Scientist: The target is a bacterial dTTP/UTP pyrophosphatase.

Its sequence is: MNLDKTIILASNSPRRKELLTNLGIPFEVRLKEVDESYSPELVKAEVAEYLAAHKATAYQEDLQPNEVLITADTIVCLDDKVLNKPYDHAEATRMLTHLSGRSHEVYTGVCLMSTEKSLVFHDVTTVHFRELSRDEIDYYINNYKPFDKAGSYGAQDWLGMVGIERIEGSYFNVMGLPVHRLYEELLSF

The starting minibinder is: SQDDALLFIYARYFAGGRNDVSVRLARVLLKLARASPAVRRSRERRRFKRQLEAFLREAARRAR

Computed backbone of the complex, before any changes:
């Protein structure tokens, strides 16, 4: 892929870096601290899109004419509730117990921004968990420490392998980037 | 400010022709636009504010 632009990934997520690398896109990482709050009126895709756009605001003044910034935010929604990153073992246990045997939605919002243009979009994937035993939940949390992951899990690791029965939509969206949309949008950006 | 930068991002998103926003998001953005002094000084931002107002009026009409 030849974009004639310098791609800036505003994420420290190893999964997002891997996904962009596998697209064959050279990029630089640029990180800034960003407030992750959002209006309580927003739901589902609105939250993911807003957060991606809000992250991008921190970079506006530093962006050079030939740069394209990519920000992203991934959320897990059970019913209409956003499941954040758990801050301890007990919260992770509660989240995985609630996800057990049910379907939930994963939204990733993406913002593309240059000095001239902006684009905000999202993708959604439905993830179906089988019933998880308490022992499986405890094993996962103790050994994989999913405290940096929305909804207390990663689809790429052990729980995804043993617990996910079915996925409707892009698997890569669950990993953190809807790369099929991102690829198309970068070509036309 | 970050609020002004956010309005700029969405104003350009709308100008790019892919401007599918929810009513909830439009309300949040309009609240920010009404509170921003910078909107008065930017033709682009004033146009975006009017677009949000028109969108919300149409959404209210369809809900009746």
């Amino acid at each position: 892929m030849n974009l004639d632009k310098t791609i800036i990934l505003a994420s420290n997520s190893p999964r997002r870096k891997e996904l962009l690398t596998n697209l064959g896109i050279p990029f630089e990482v640029r990180l800034k601290e960003v407030d992750e709050s959002y209006s309580p009126e927003l739901v589902k895709a609105e939250v993911a899109e807003y957060l991606a756009a809000h992250k991008a605001t921190a970079y506006q003044e530093d962006l050079q004419p030939n740069e394209v910034l990519i920000t992203a935010d991934t959320i897990v929604c059970l019913d209409d509730k956003v499941l954040n990153k758990p801050y301890d073992h007990a919260e992770a246990t509660r989240m995985l117990t609630h996800l057990s045997g049910r379907s939930h939605e994963v939204y990733t919002g993406v913002c593309l921004m240059s000095t001239e243009k902006s684009l905000v979009f999202h993708d959604v994937t439905t993830v179906h968990f089988r019933e998880l035993s308490r022992d499986e939940i405890d094993y996962y949390i103790n050994n994989y420490k999913p405290f940096d992951k929305a909804g207390s899990y990663g689809a790429q690791d052990w729980l995804g392998m043993v617990g996910i029965e079915r996925i409707e939509g892009s698997y890569f969206n669950v990993m953190g980037l809807p790369v099929h949309r991102l690829y198309e949008e970068l070509l036309s950006f | 400010s970050q609020d002004d930068a956010l309005l700029f991002i969405y104003a350009r998103y709308f100008a790019g022709g892919r401007n599918d926003v929810s009513v909830r998001l439009a309300r949040v953005l309009l609240k920010l636009a009404r509170a921003s002094p910078a909107v008065r000084r930017s033709r682009e931002r004033r146009r975006f504010k009017r677009q949000l107002e028109a969108f919300l009026r149409e959404a209210a009409r369809r809900a009746r």

Colleague: Every structure and outcome we discuss is a computed prediction rather than a laboratory measurement.

Scientist: What does Y13V/R18Y do to the binder?

Colleague: It is predicted to weaken binding greatly. Binder Y13 lies against target L119 and V120, hydrogen-bonding to the latter's backbone, while binder R18 forms a salt bridge with target E185. Valine's side chain cannot hydrogen-bond and tyrosine is uncharged, but the candidate has no reliable placement, so neither mutation can be singled out.

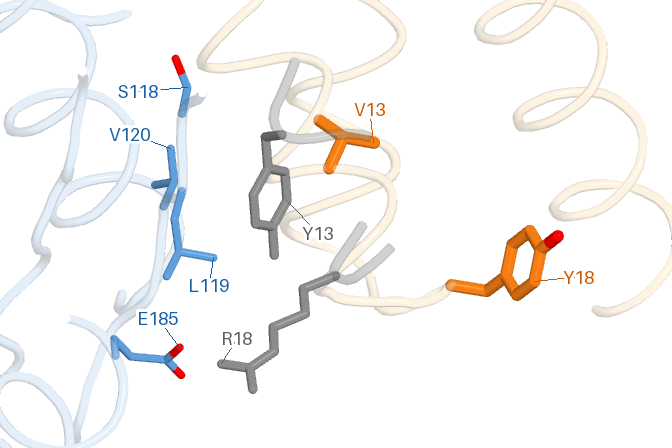
Y13V/R18Y overlaid on the earlier pose, with old side chains gray, new ones orange, and target S118, L119, V120 and E185 blue. These views use one predicted model apiece and draw its polar contacts as dashes; a bond that most other predictions lack is treated as absent in the text.

Scientist: What about A35P?

Colleague: That is predicted to be very damaging. Binder A35 sits in a loop without steady target contact, yet the candidate no longer docks convincingly. Proline restricts the backbone, but the contacts offer no explanation.

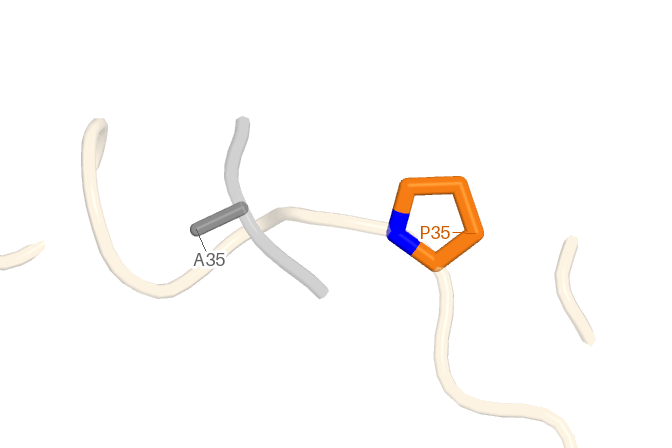
A35P overlaid on the earlier pose, with no target residue nearby.

Scientist: And I9K/S22P/R24E?

Colleague: Predicted binding weakens sharply, and the placement becomes uncertain. Binder I9 nestles among target A53, A56, T57 and M113, while binder S22 and R24 bond with target E46. Plausibly, lysine brings charge into a largely nonpolar patch, proline removes a hydrogen bond, and glutamate repels E46.

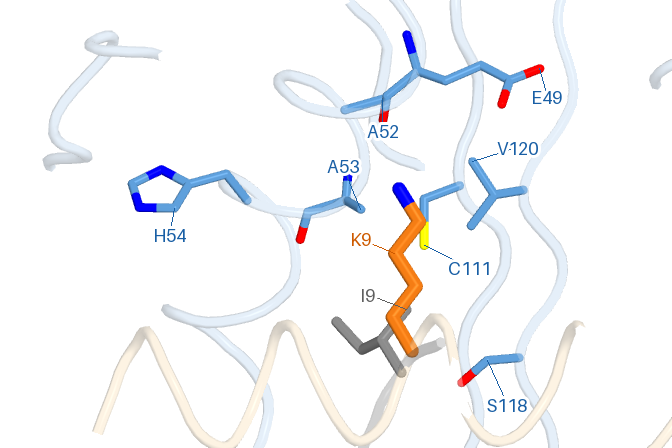
I9K overlaid on the earlier pose, near target A53, C111 and V120.

Scientist: How does F8R fare, in the first helix?

Colleague: It is predicted to strengthen binding greatly, and becomes the template, the design we build on. Phenylalanine only rests against target Q60, whereas arginine also hydrogen-bonds to it, as does the backbone of binder A5 now. Binder R12 loses its packing with target E116. A flexible donor may suit Q60's amide in this setting.

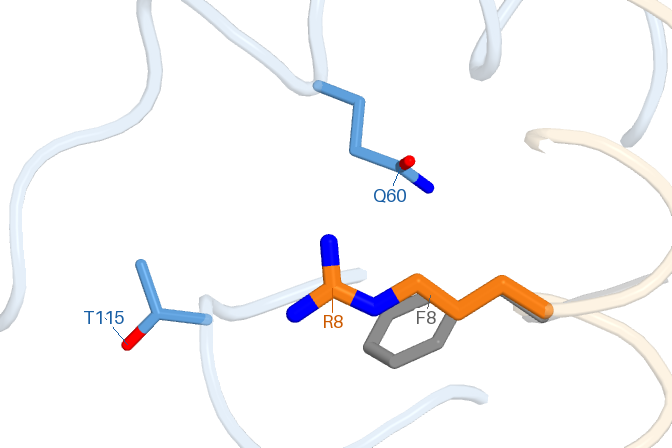
F8R beside target Q60 and T115.

Scientist: What happens with Q2N/Y10L?

Colleague: The pair is predicted to be highly damaging. Binder Q2 touches target H54 and hydrogen-bonds to T57, but the shorter asparagine merely touches T57. Leucine keeps binder Y10's contacts with target A53 and V120, while binder A5 and R12 lose hydrogen bonds. Either mutation could be responsible.

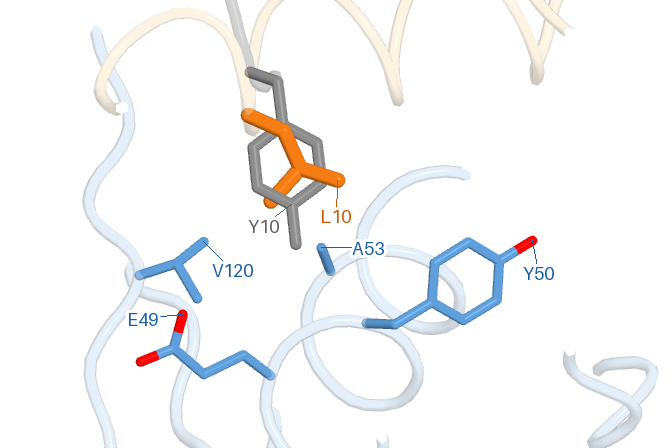
Y10L among target E49, Y50, A53 and V120.

Scientist: And Q2H/R24K?

Colleague: Binding is predicted to weaken markedly. Histidine hydrogen-bonds to both target H54 and T57. Lysine, in the binder's second helix, stays against target E46 but loses the salt bridge despite keeping the charge. That loss is a plausible cause, though it isn't isolated.

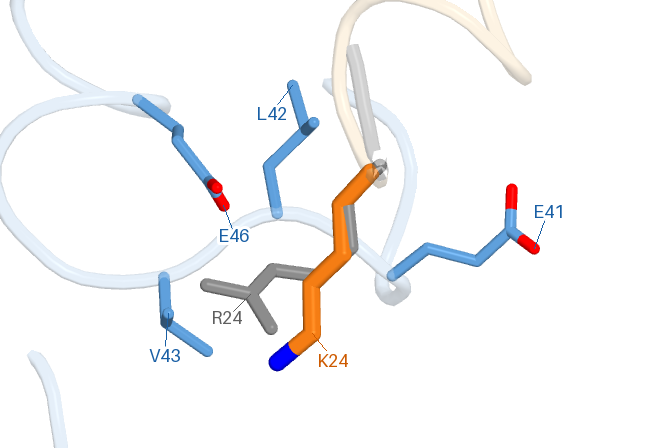
R24K near target E41, L42, V43 and E46.

Scientist: What does G16A do?

Colleague: It is predicted to be damaging. Neither residue at this binder loop position steadily touches the target, so contacts don't explain it. The loop may need glycine's backbone freedom.

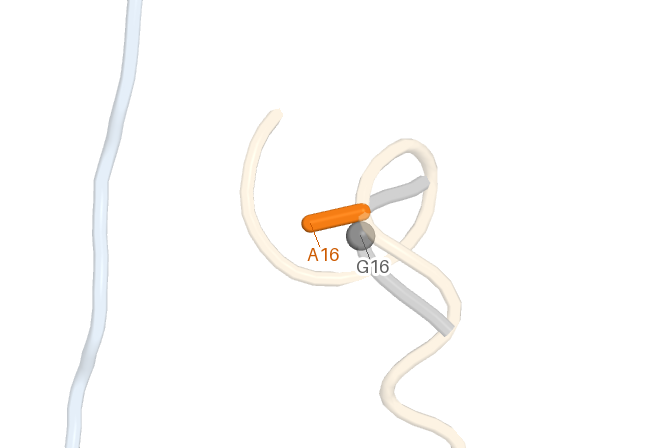
G16A, with no target residue close enough to show.

Scientist: How about Y13R/R24A?

Colleague: That candidate is predicted to weaken binding severely, and its pose shifts. The binder loses its hydrogen bond to target V120 and its salt bridge to E46, and both replacements only graze the surface. Removing two anchors together probably lets it slide.

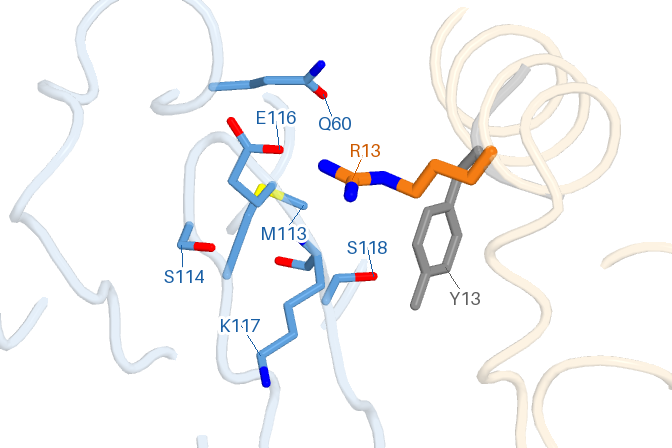
Y13R near target Q60, M113, E116 and S118, with the old binder overlaid on the new pose.

Scientist: What does A35P do on the template carrying F8R?

Colleague: Here too it is predicted to be very damaging. Neither alanine nor proline holds on to the target, leaving the cause unclear.

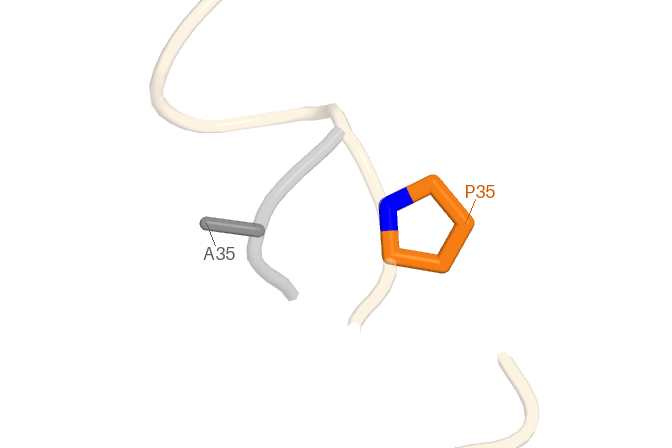
A35P, with no target residue in range.

Scientist: And A5Q/I9Y/R24N?

Colleague: Together they are predicted to weaken binding greatly. Glutamine only brushes target T57, where alanine sat snugly. Tyrosine gains a hydrogen bond to target S118 but leaves A53 and A56, and asparagine trades the salt bridge with target E46 for a hydrogen bond. Binder L6 also loses target A53 and T57, suggesting that added bulk unseats the first helix.

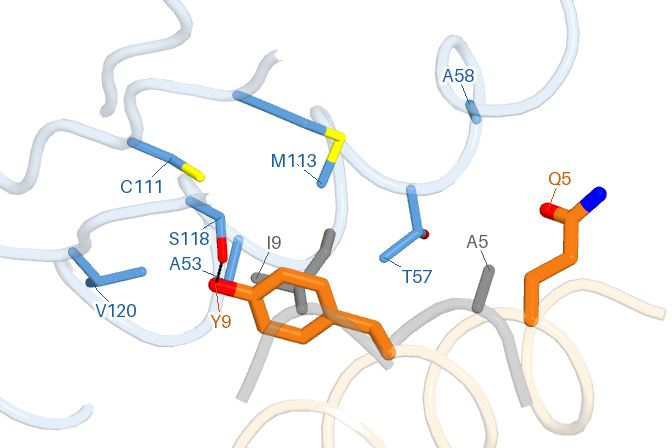
A5Q/I9Y beside target A53, T57, A58, M113 and S118.

Scientist: What about R8H?

Colleague: It is predicted to be strongly damaging. Histidine still touches target Q60 but lacks arginine's hydrogen bond, perhaps because its reach is shorter.

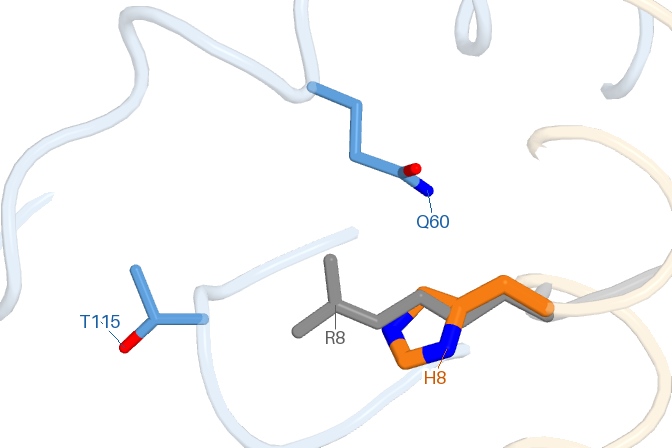
R8H next to target Q60 and T115.

Scientist: How does N19K/R45L/A54R turn out?

Colleague: This is predicted to be advantageous, and becomes the template. Binder position 19 is in a loop, and 45 and 54 are in the fourth helix. None steadily contacts the target before or after. Binder R12 gains contact with target K117, but the benefit seems indirect and can't be assigned to one mutation.

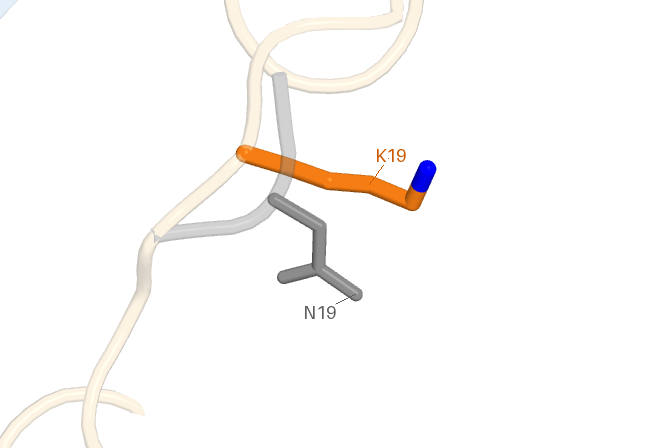
N19K, with no target residue nearby.

Scientist: And K31M, in the second helix?

Colleague: Predicted binding weakens a great deal. Binder K31 forms a salt bridge with target E41, which neutral methionine cannot replace. Binder R8 also loses its hydrogen bond to target Q60, and binder R12 its contact with target K117, so the bridge may be only part of the story.

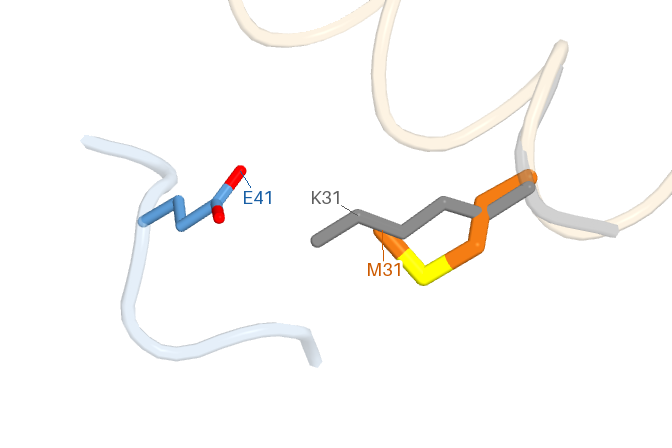
K31M beside target E41.

Scientist: What if R8F restores the original residue?

Colleague: The reversal is predicted to be tolerated, with little change, and the template keeps arginine. Phenylalanine skims target Q60 without a hydrogen bond, and binder K31 loses its bridge to target E41. Neither interaction seems essential here, so arginine's earlier advantage apparently depends on context.

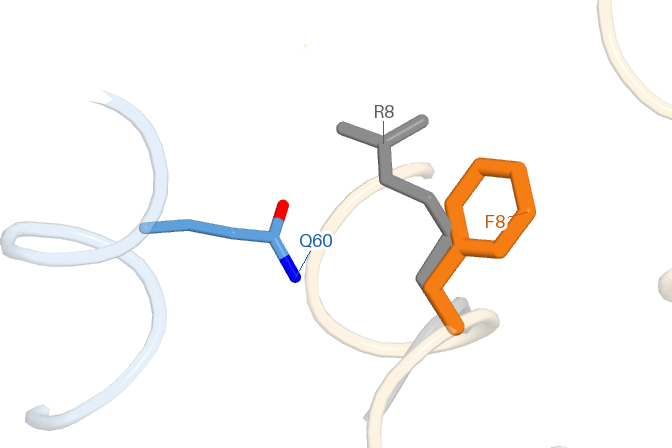
R8F beside target Q60.

Scientist: What does R18Q do?

Colleague: Predicted binding stays about level, so the template stands. Binder R18 touches target L119 and pairs with E185, but also lies near the target's positive R181. Glutamine makes no lasting contact, so losing both attraction and repulsion may even out.

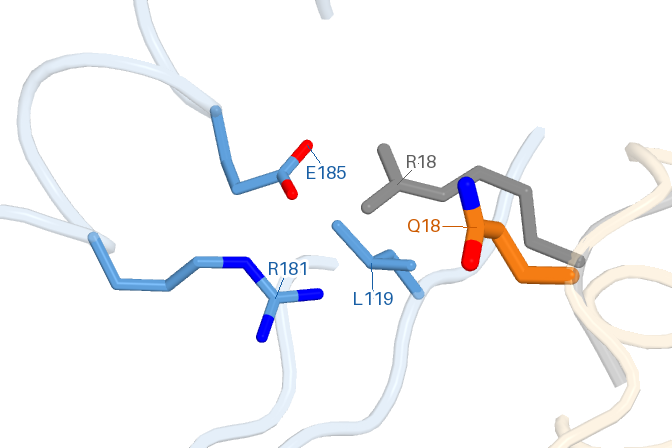
R18Q near target L119, R181 and E185.

Scientist: And Y13Q/V23P/A35E?

Colleague: These are predicted to be tolerated, without a gain, and aren't carried forward. Glutamine preserves tyrosine's contact with target L119 and its hydrogen bond to the V120 backbone, suggesting that a donor can stand in for the ring. Binder positions 23 and 35 remain off the interface.

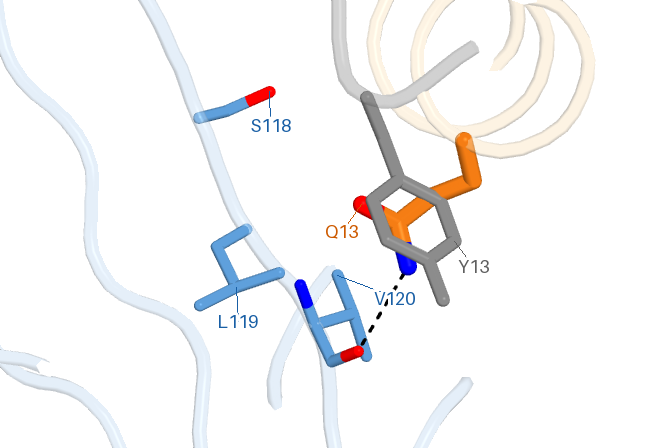
Y13Q alongside target S118, L119 and V120.

Scientist: What about A35P/F55K?

Colleague: The pair is predicted to strengthen binding, giving a new template. Neither position steadily touches the target before or after. Binder Q2, L6 and Y10 gain contacts with target A58, H54 and Y50 respectively, while Q2's contact with target H54 and the hydrogen bonds to target Q60 go. A35P alone is predicted to be damaging on earlier templates, so the difference may lie in F55K, in the fourth helix, or in the changed background.

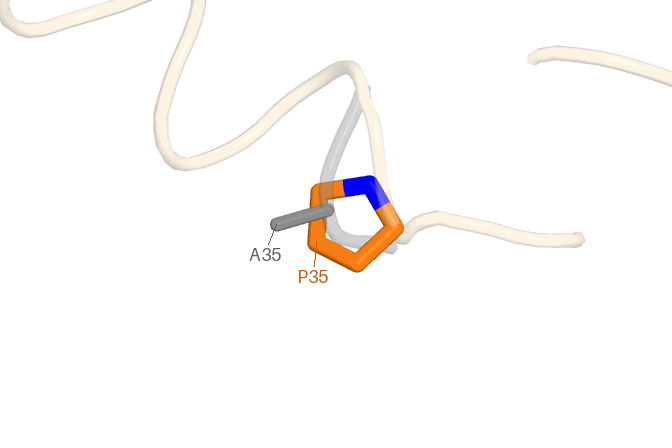
A35P, with no target residue close enough to draw.

Scientist: How does L6N/Y10F/R24Q fare?

Colleague: It is predicted to be severely damaging, with no dependable docking. Binder L6 lies against target Y50, A53, H54 and T57, a patch that probably suits polar asparagine poorly. Binder Y10, against target Y50, loses its hydroxyl, and binder R24 loses the charge that pairs with target E46. Their shares can't be separated.

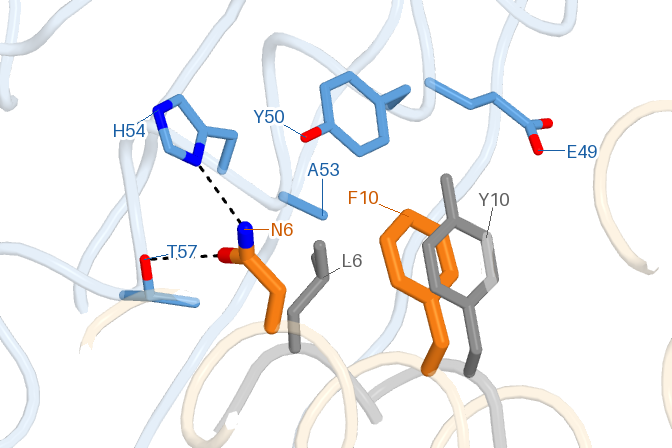
L6N/Y10F near target E49, Y50, A53, H54 and T57.

Scientist: Which design is best overall?

Colleague: The one carrying F8R/N19K/A35P/R45L/A54R/F55K. It has a confidently modelled interface and is predicted to bind far better than the start.

Its sequence is: SQDDALLRIYARYFAGGRKDVSVRLARVLLKLARPSPAVRRSRELRRFKRQLERKLREAARRAR

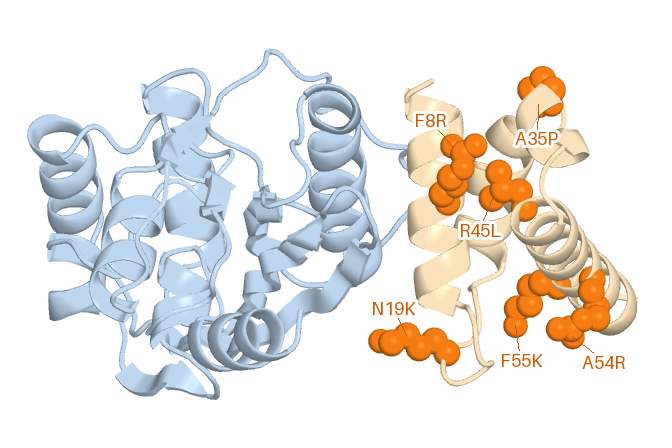
The final complex, with the target pale blue, the binder pale orange, and side chains that differ from the start as orange spheres.

Scientist: So what does this target want from a binder?

Colleague: The predictions favor a first helix with compact nonpolar A5, L6 and I9 against the target's Y50, A53, H54 and T57 surface, flanked by aromatic Y10 and hydrogen-bonding Q2. Binder position 13 seems to suit a neutral donor, tyrosine or glutamine. In the final model, that tyrosine touches target V120 and hydrogen-bonds to E49.

Around the second helix, they favor binder R24 and S22 bonding with target E46, binder R27 pairing with target E41, and hydrophobic binder L25 and V28 covering target L42.

They disfavor adding charge, polarity or bulk to the nonpolar face, and replacing binder R24, although that evidence comes from combined mutations. G16A and K31M are each disfavored alone. The effects at binder positions 8 and 35 vary with the surrounding sequence, so a mutation's predicted value on one template may not carry over to another.